# Changes to a minibinder against a Barstar family protein

The target is a Barstar family protein from Betaproteobacteria.

Target sequence: MSAMSQKLQKLLAEPRFAGIYHLPHSDRKALKQATQALRYGWLQADLEGLREIAPALAKLGGDLRLPDWYGANYDALADCLTDLAWNDAPGYVLLVAGADALHAHDETAFATLNEVFAQVVDHWREAGVPFWVFYDLRADGLATLPTLAAG

Starting binder sequence: SELYTLFNPDILEDLLRFLAADDDDDTFTLRIFMRKSEAEQALAAVEAVGDSVELLEYRVDEDSDRAEITVEIKPAGQ

Modelled complex:
């Protein structure tokens, strides 16, 4: 286990710090290793090349294997991610890769997506379960940092 | 190695102390994003932790209400 994987494992084990983070692309393996070591649920979605929220919400449904009642909208995403009855675990790590095109082309939609993830994190925190969200920060383009929640 | 997070005034100081308490030899970089109005509070949290955390950069985005602080977290016992 790498030094970065060991640091991530220690951090992930502390529910109070669960939230939305960014991680360099080169550290994705370390994140997955730390998640597996804790026996947390691993959730991964790849939004590469998607510029609009509608296809991004559809991709999230597919990649995260959300149930058939998922309607590919913000409310449905929040409902599914706060339920997770089909993926029972003591904690969760969601890696969202390739979000930079969506962020660059529709910053408001990206901000709303992060509000949904923040709601999910808070829901699980109240239940004593850490829900971590990591964005994959790509080295070869403009790093698209999370937008603070906007109206 | 580095990590990025949103500023949370309730946890930042505790997070910094937690990361700094790690006894391995590797330094670690944390980038913290906030509204411009939150920067003073975030900088105060960095200073409160002391020598284990070094401020590397403070950036303000002229076109938005965003600021960024970059800190280096040094391992304990260095």

All structures and binding outcomes here come from a computational model, and none is measured.

## Y4W, F18V and M34I

What verdict would you give Y4W, F18V and M34I together for binding the target?

Result: Unfavourable; predicted binding goes down, and the starting design remains the baseline. Binder Tyr4 originally contacts target His22, Leu137 and Leu145, while binder Phe18 rests against target Lys10, Leu11, Glu14 and Phe17. Binder Met34 has no lasting contact. The candidate cannot be placed reliably, and no single change can be blamed.

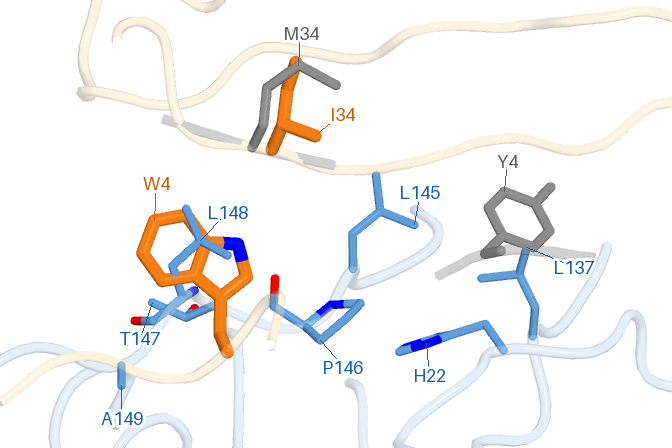
Y4W and M34I, overlaid on the earlier pose near target His22, Leu137 and Leu148, with old side chains gray, new ones orange and target residues blue. Throughout, dashed lines are the polar contacts of just the one model drawn; the text goes by what most predictions agree on, which may be fewer bonds.

## F33L

Claim: the F33L candidate binds better than the baseline. Agree or disagree?

Result: Disagree; it is predicted to be about equal, so the baseline stays. Either side chain on the binder's second strand meets target Leu145, suggesting that this hydrophobic contact needs no aromatic ring.

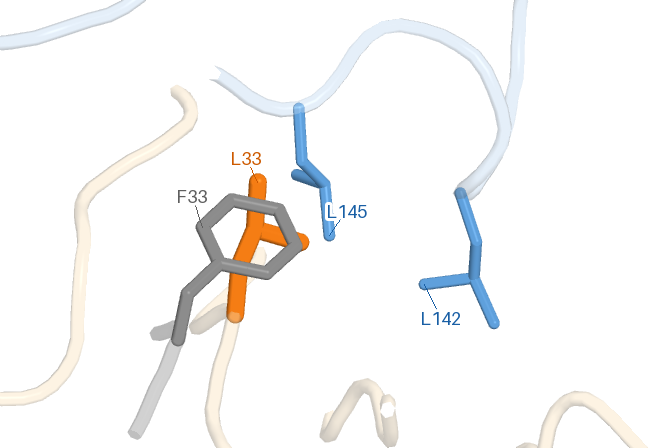
F33L beside target Leu142 and Leu145.

## R31H

Your budget covers only candidates that improve binding. Does R31H qualify?

Result: It qualifies; predicted binding goes up, and R31H joins the baseline. Neither residue at this second-strand position holds a contact with the target. Elsewhere, binder Asp23 gains a salt bridge to target Lys10, so the effect may be indirect.

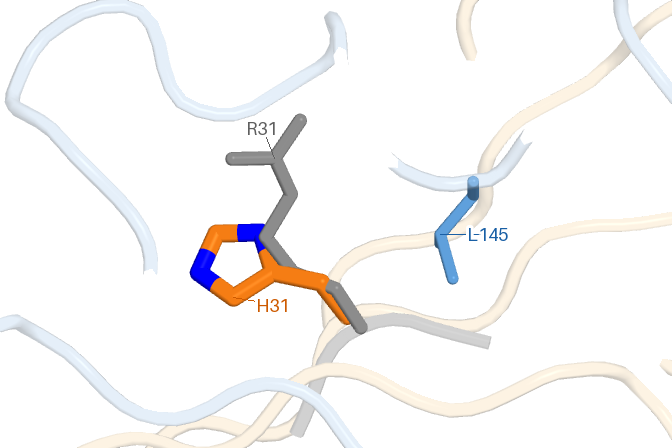
R31H with target Leu145.

## Y4A, I11L, D23T and F33K

How do Y4A, I11L, D23T and F33K affect complex formation?

Result: It is predicted to be disfavoured, and the changes are dropped. The binder sits differently, with Ala4 losing the backbone hydrogen bond to target His22 and Thr23 losing the salt bridge to target Lys10. Binder Leu11 only grazes target Arg16 and Phe17, and binder Lys33 meets target Thr144 instead of Leu145. Alanine can form backbone bonds too, so the lost ring may have helped seat the strand.

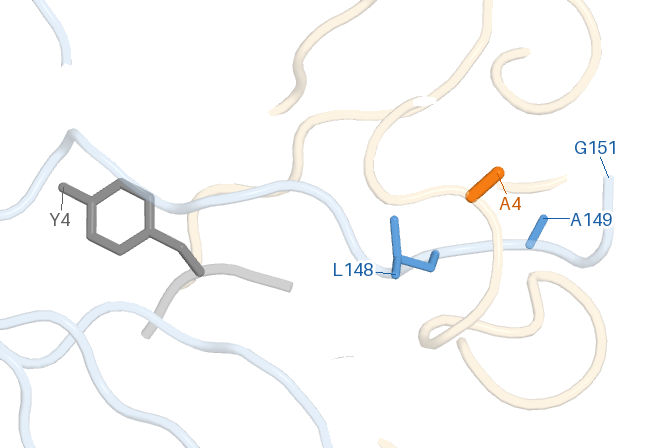
Y4A, with the old binder overlaid on the new pose, near target Leu148, Ala149 and Gly151.

## R59I

What effect does R59I have on affinity for the target?

Result: None is discernible in the prediction, so the baseline stays. Neither side chain on the binder's third strand engages the target, and a new contact between binder Leu6 and target Pro146 brings no evident benefit.

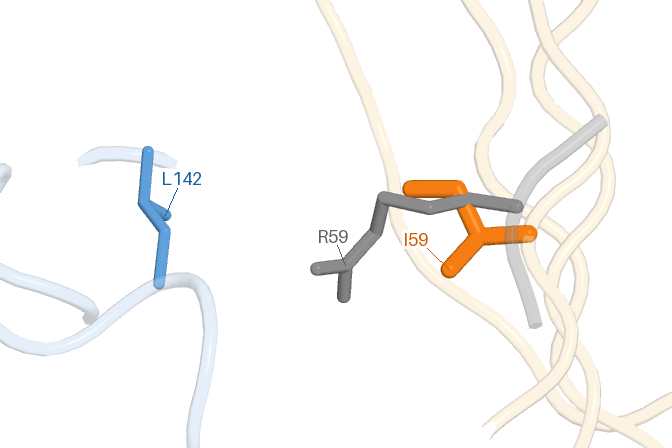
R59I with target Leu142.

## Y4Q, L15A, R66F and E68D

What is your verdict on Y4Q, L15A, R66F and E68D?

Result: Strongly unfavourable; predicted binding falls sharply, and the baseline stays. The replaced binder residues include Tyr4 against target His22 and Leu137, Leu15 against target Phe17, and Arg66 against target Ala149. Binder Glu68 has no regular partner. Lost hydrophobic packing is a plausible cause, but there is no dependable pose to inspect.

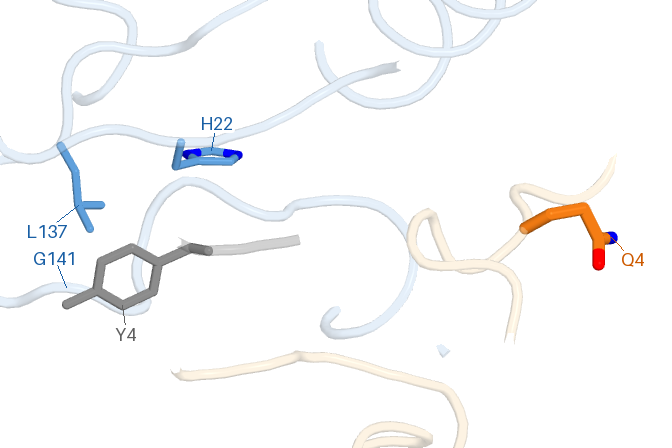
Y4Q, overlaid on the earlier pose, near target His22, Leu137 and Gly141.

## Y4W

Claim: Y4W alone makes a better binder than the baseline. Agree or disagree?

Result: Agree; it is predicted to bind better and is carried forward. Trp4, on the binder's first strand, keeps the backbone bond to target His22 and the packing against His22 and Leu137, and also reaches target Leu23 and Pro24. The larger ring apparently outweighs the loss of binder Glu2's contact and binder Asp23's salt bridge. This casts suspicion on F18V or M34I in the first candidate, although the baseline differs.

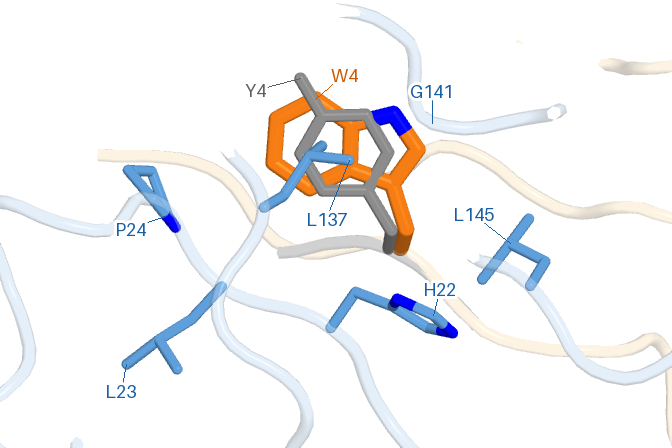
Y4W among target His22, Leu23, Pro24 and Leu137.

## L19F, F33L and E68I

If only improvements are worth funding, do L19F, F33L and E68I qualify as a set?

Result: They don't; predicted binding is flat, and the baseline stays. Binder Phe19 newly reaches target Lys7 and Leu11, binder Ile68 reaches target Leu142, and binder Leu33 stays on target Leu145. The contacts do not explain why the extra packing brings no gain.

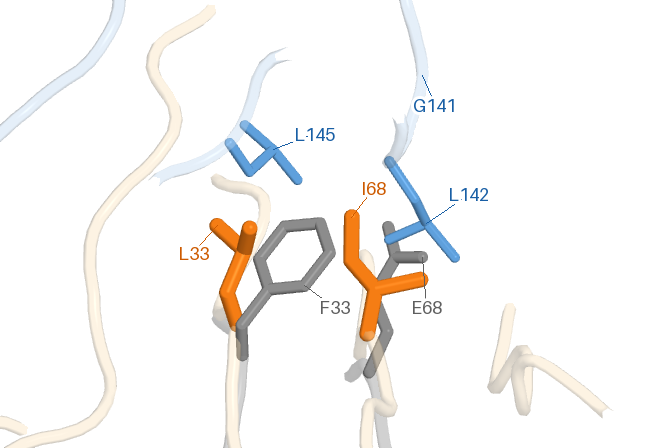
F33L and E68I near target Gly141, Leu142 and Leu145.

## F18I

What do you expect F18I to do to complex formation?

Result: It is predicted to be strongly disfavoured, so the binder's helix keeps Phe18. Isoleucine still meets target Lys10, Glu14 and Phe17 but misses target Leu11. The shorter, branched side chain probably fills this site poorly, and a new salt bridge from binder Asp14 to target Arg16 does not compensate.

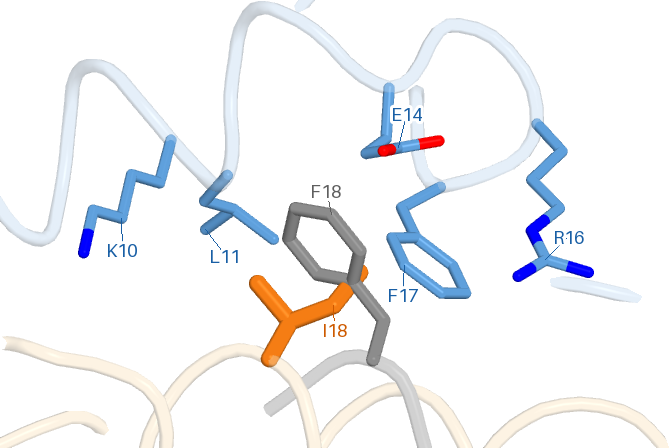
F18I among target Lys10, Leu11, Glu14 and Phe17.

## M34P

How would you evaluate the effect of M34P on affinity?

Result: Predicted affinity decreases, and binder Met34 stays. Methionine only brushes target Leu148, so little direct contact is lost. Proline lacks an amide hydrogen and restricts the backbone, which may disturb the binder's second strand.

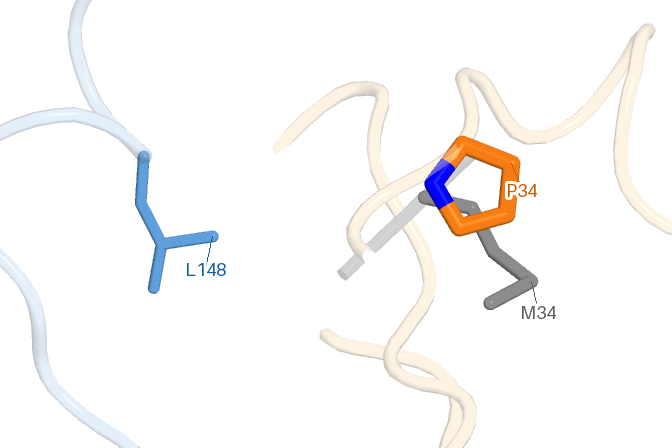
M34P near target Leu148.

## L6F, D24S and R35K

What verdict do L6F, D24S and R35K deserve?

Result: Neutral; predicted binding is flat, and none is kept. Binder Phe6 adds target Ile20, Pro146 and Thr147 to the existing Leu148 contact, and binder Ser24 hydrogen-bonds to target Lys7. However, binder Lys35 loses arginine's bond to the backbone of target Ala149, and packing is lost elsewhere. Gains and losses may cancel.

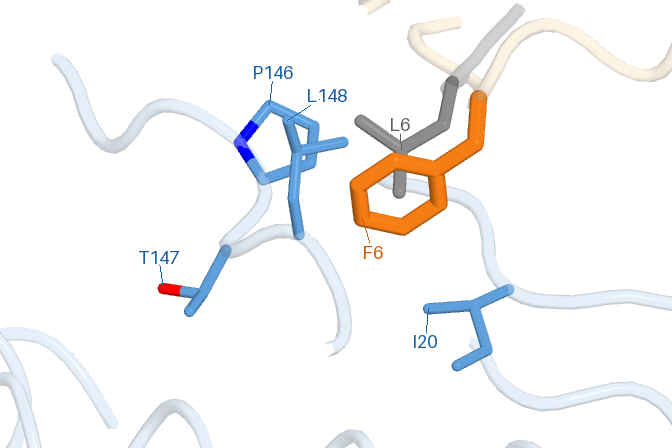
L6F among target Ile20, Pro146, Thr147 and Leu148.

## E2Y, T5I, L15W and D22W

Claim: E2Y, T5I, L15W and D22W improve on the baseline. Agree or disagree?

Result: Disagree; predicted binding is far worse, and the set is dropped. Binder Ile5 loses threonine's hydrogen bond to the backbone of target Ile20, and binder Trp22 replaces salt bridges to target Lys7 and Lys10 with packing. Binder position 2 remains marginal. The lost polar contacts may outweigh binder Trp15's added reach to target Leu11 and Tyr21.

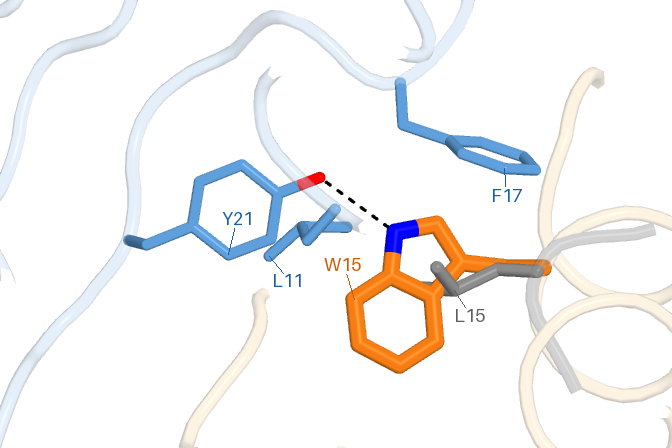
L15W beside target Leu11, Phe17 and Tyr21.

## L3F

Does L3F qualify for a budget reserved for better binders?

Result: It doesn't; predicted binding drops steeply, so Leu3 stays on the binder's first strand. Phenylalanine keeps the contact with target Leu23 and adds target Leu8, Leu11, Tyr21 and Phe134. Yet binder Trp4 loses target Leu23, and binder Phe28 loses target Met4. The ring may be too bulky for its neighbours to settle.

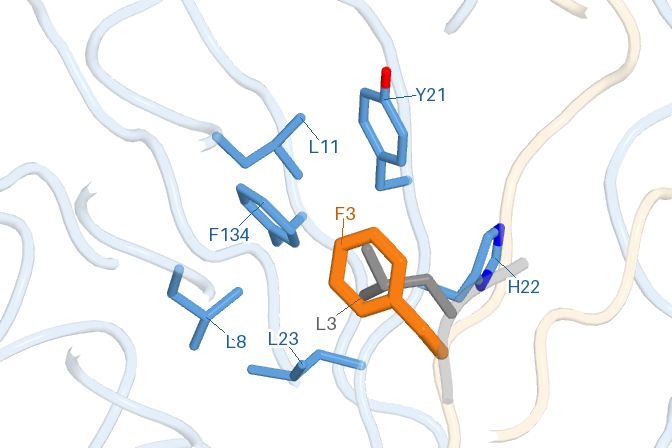
L3F among target Leu8, Leu11, Tyr21, Leu23 and Phe134.

## L6E, L19F and D24G

How will L6E, L19F and D24G affect complex formation?

Result: It is predicted to be favoured, and all three enter the baseline. Binder Glu6 trades leucine's packing against target Leu148 for a hydrogen bond to target Thr147, while binder Phe19 reaches target Lys7 and Leu11. In the binder's loop, Gly24 gives up a faint contact and Asp23 regains its salt bridge to target Lys10. L19F also appears in an earlier neutral set, so the credit belongs to this combination.

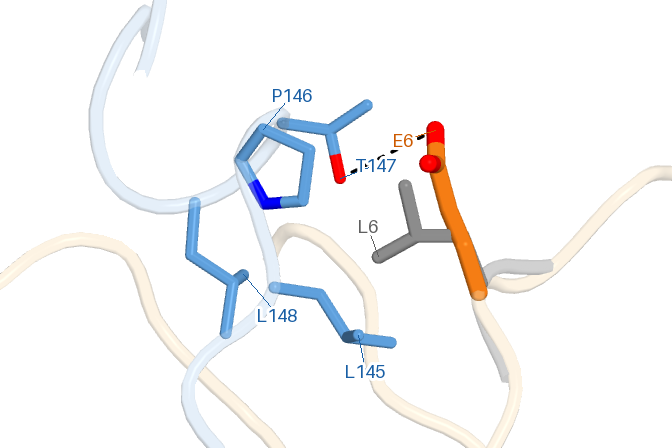
L6E near target Pro146, Thr147 and Leu148.

## T5A, F33L, R66K and E68I

What is the effect of T5A, F33L, R66K and E68I on affinity?

Result: Predicted affinity increases, and all four are kept. Binder Ala5 still rests on target Tyr21, while binder Glu6 loses its bond to target Thr147 but gains a backbone bond with target Ile20. Binder position 33 moves from target Ala143 and Leu145 to His22 and Leu148. On the binder's fourth strand, Ile68 takes up target Leu145 and Lys66 adds target Thr147. Longer strand pairing may explain the gain, though no change is isolated.

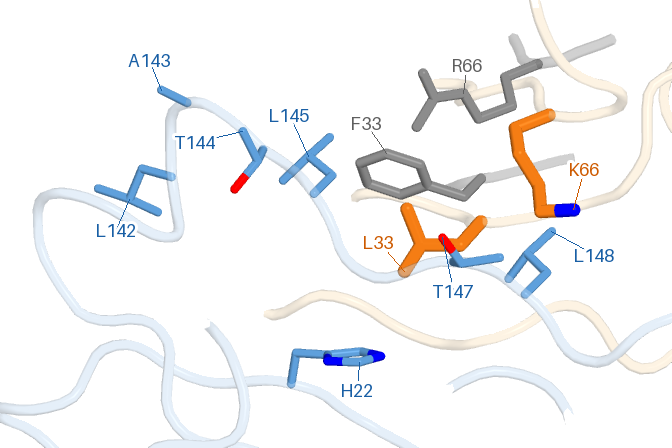
R66K and F33L near target His22, Leu145, Thr147 and Leu148.

## R35H

What verdict would you give R35H?

Result: Neutral; predicted binding is unchanged, and binder Arg35 stays. Histidine gives up the contact with target Gly151, suggesting that this touch at the chain's end contributes little.

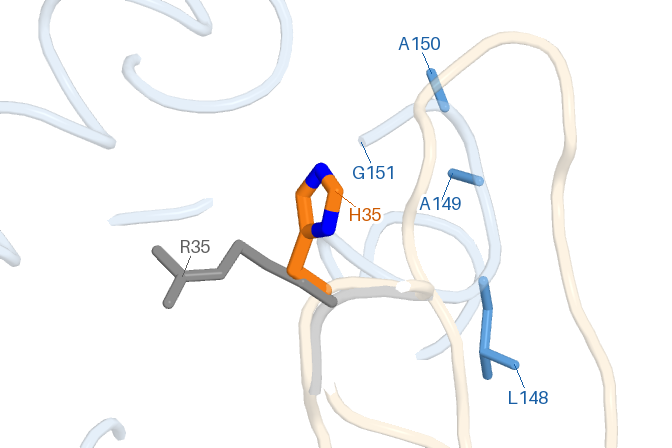
R35H near target Leu148, Ala149, Ala150 and Gly151.

## E6L, M34V and K66I

Claim: E6L, M34V and K66I give a better binder. Agree or disagree?

Result: Disagree; predicted binding is far worse, and the baseline stays. The pose shifts, and binder Leu6 loses the backbone bond to target Ile20 along with glutamate's hydrogen bonds to target His22 and Asn114. Binder Val34 and Ile66 hold no contacts. Leucine serves at position 6 in earlier baselines, so the value of the polar bonds may depend on the surrounding changes.

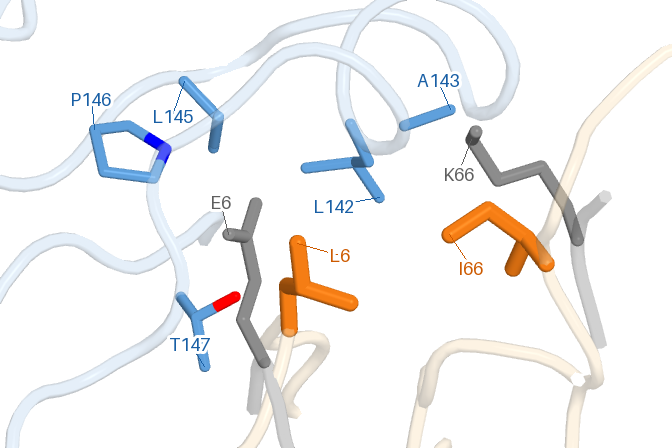
E6L and K66I, with the old binder overlaid on the new pose, near target Leu145, Pro146 and Thr147.

## W4Y, A5L, L33T and K66E

You can afford only improvements. Does the candidate with W4Y, A5L, L33T and K66E qualify?

Result: It doesn't; predicted binding falls greatly, and the set is dropped. Binder Tyr4 keeps its backbone bond but misses target Pro24, while binder Leu5 stays on target Tyr21. Binder Thr33 loses target His22 and Leu148, and binder Glu66 lies close to target Glu107. Reduced packing and repulsion between negative charges may both contribute.

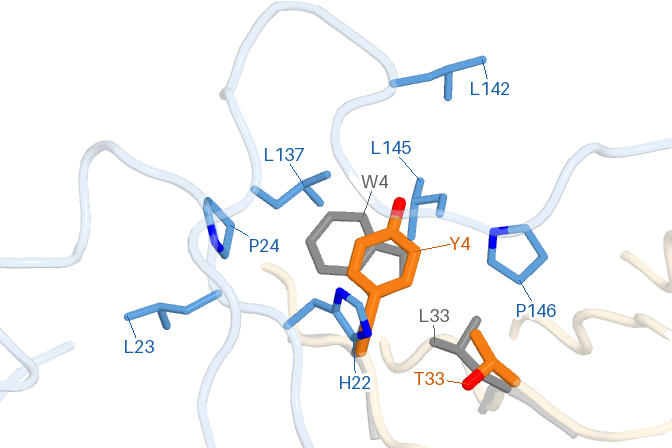
W4Y and L33T near target His22, Pro24, Leu137 and Pro146.

## L3V, E6R, D14Y and I68T

What outcome do you predict for complex formation with L3V, E6R, D14Y and I68T?

Result: It is predicted to be strongly disfavoured, and the baseline stands. The changes shrink binder side chains that meet target Tyr21, Leu23 and Leu145, reverse the charge of hydrogen-bonding binder Glu6, and add bulk beside target Phe17. With no trustworthy placement for the candidate, the cause remains open.

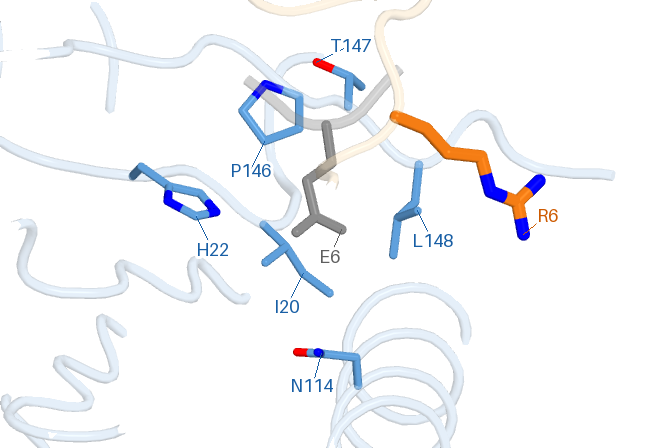
E6R near target Ile20, His22 and Asn114.

## What this target wants from a binder

The best design carries Y4W, T5A, L6E, L19F, D24G, R31H, F33L, R66K and E68I. It is predicted to bind far better than the start, with a confidently modelled interface.

Final binder sequence: SELWAEFNPDILEDLLRFFAADDGDDTFTLHILMRKSEAEQALAAVEAVGDSVELLEYRVDEDSDKAIITVEIKPAGQ

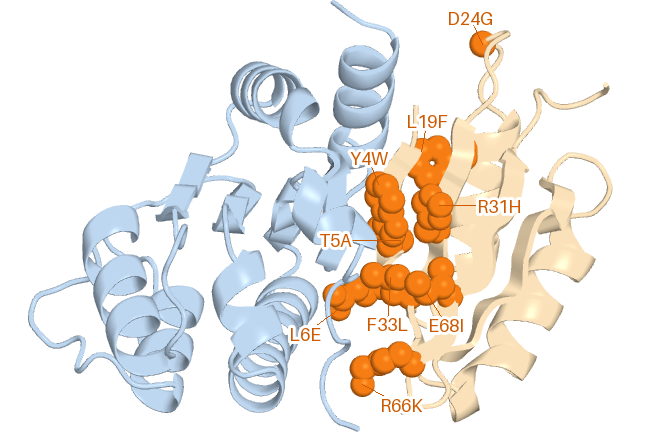
The final complex, with the target pale blue, the binder pale orange and side chains that differ from the start as orange spheres.

The predictions favour a first strand that pairs with the backbone of target Ile20 and His22. Along it, they prefer leucine to phenylalanine at binder position 3 and tryptophan to tyrosine at 4. A small Ala5 and a hydrogen-bonding Glu6 on the binder are supported only in combinations.

On the binder's helix, they favour aromatic Phe18 against target Leu11 and Phe17, with binder Ile11, Leu15 and Phe19 packing nearby and acidic Asp22 pairing with target Lys7 and Lys10. Toward the target's tail, the best design places hydrophobic Leu33 and Ile68, along with Lys66, against target Leu145, Thr147 and Leu148. Binder His31 is favoured for reasons the contacts leave unclear.

The predictions argue directly against L3F, F18I and M34P. Grouped changes also suggest avoiding small or non-aromatic residues at binder position 4, loss of the acid at 22, polar residues at 33 and a negative charge at 66. Extra contacts alone are no guarantee of better predicted binding.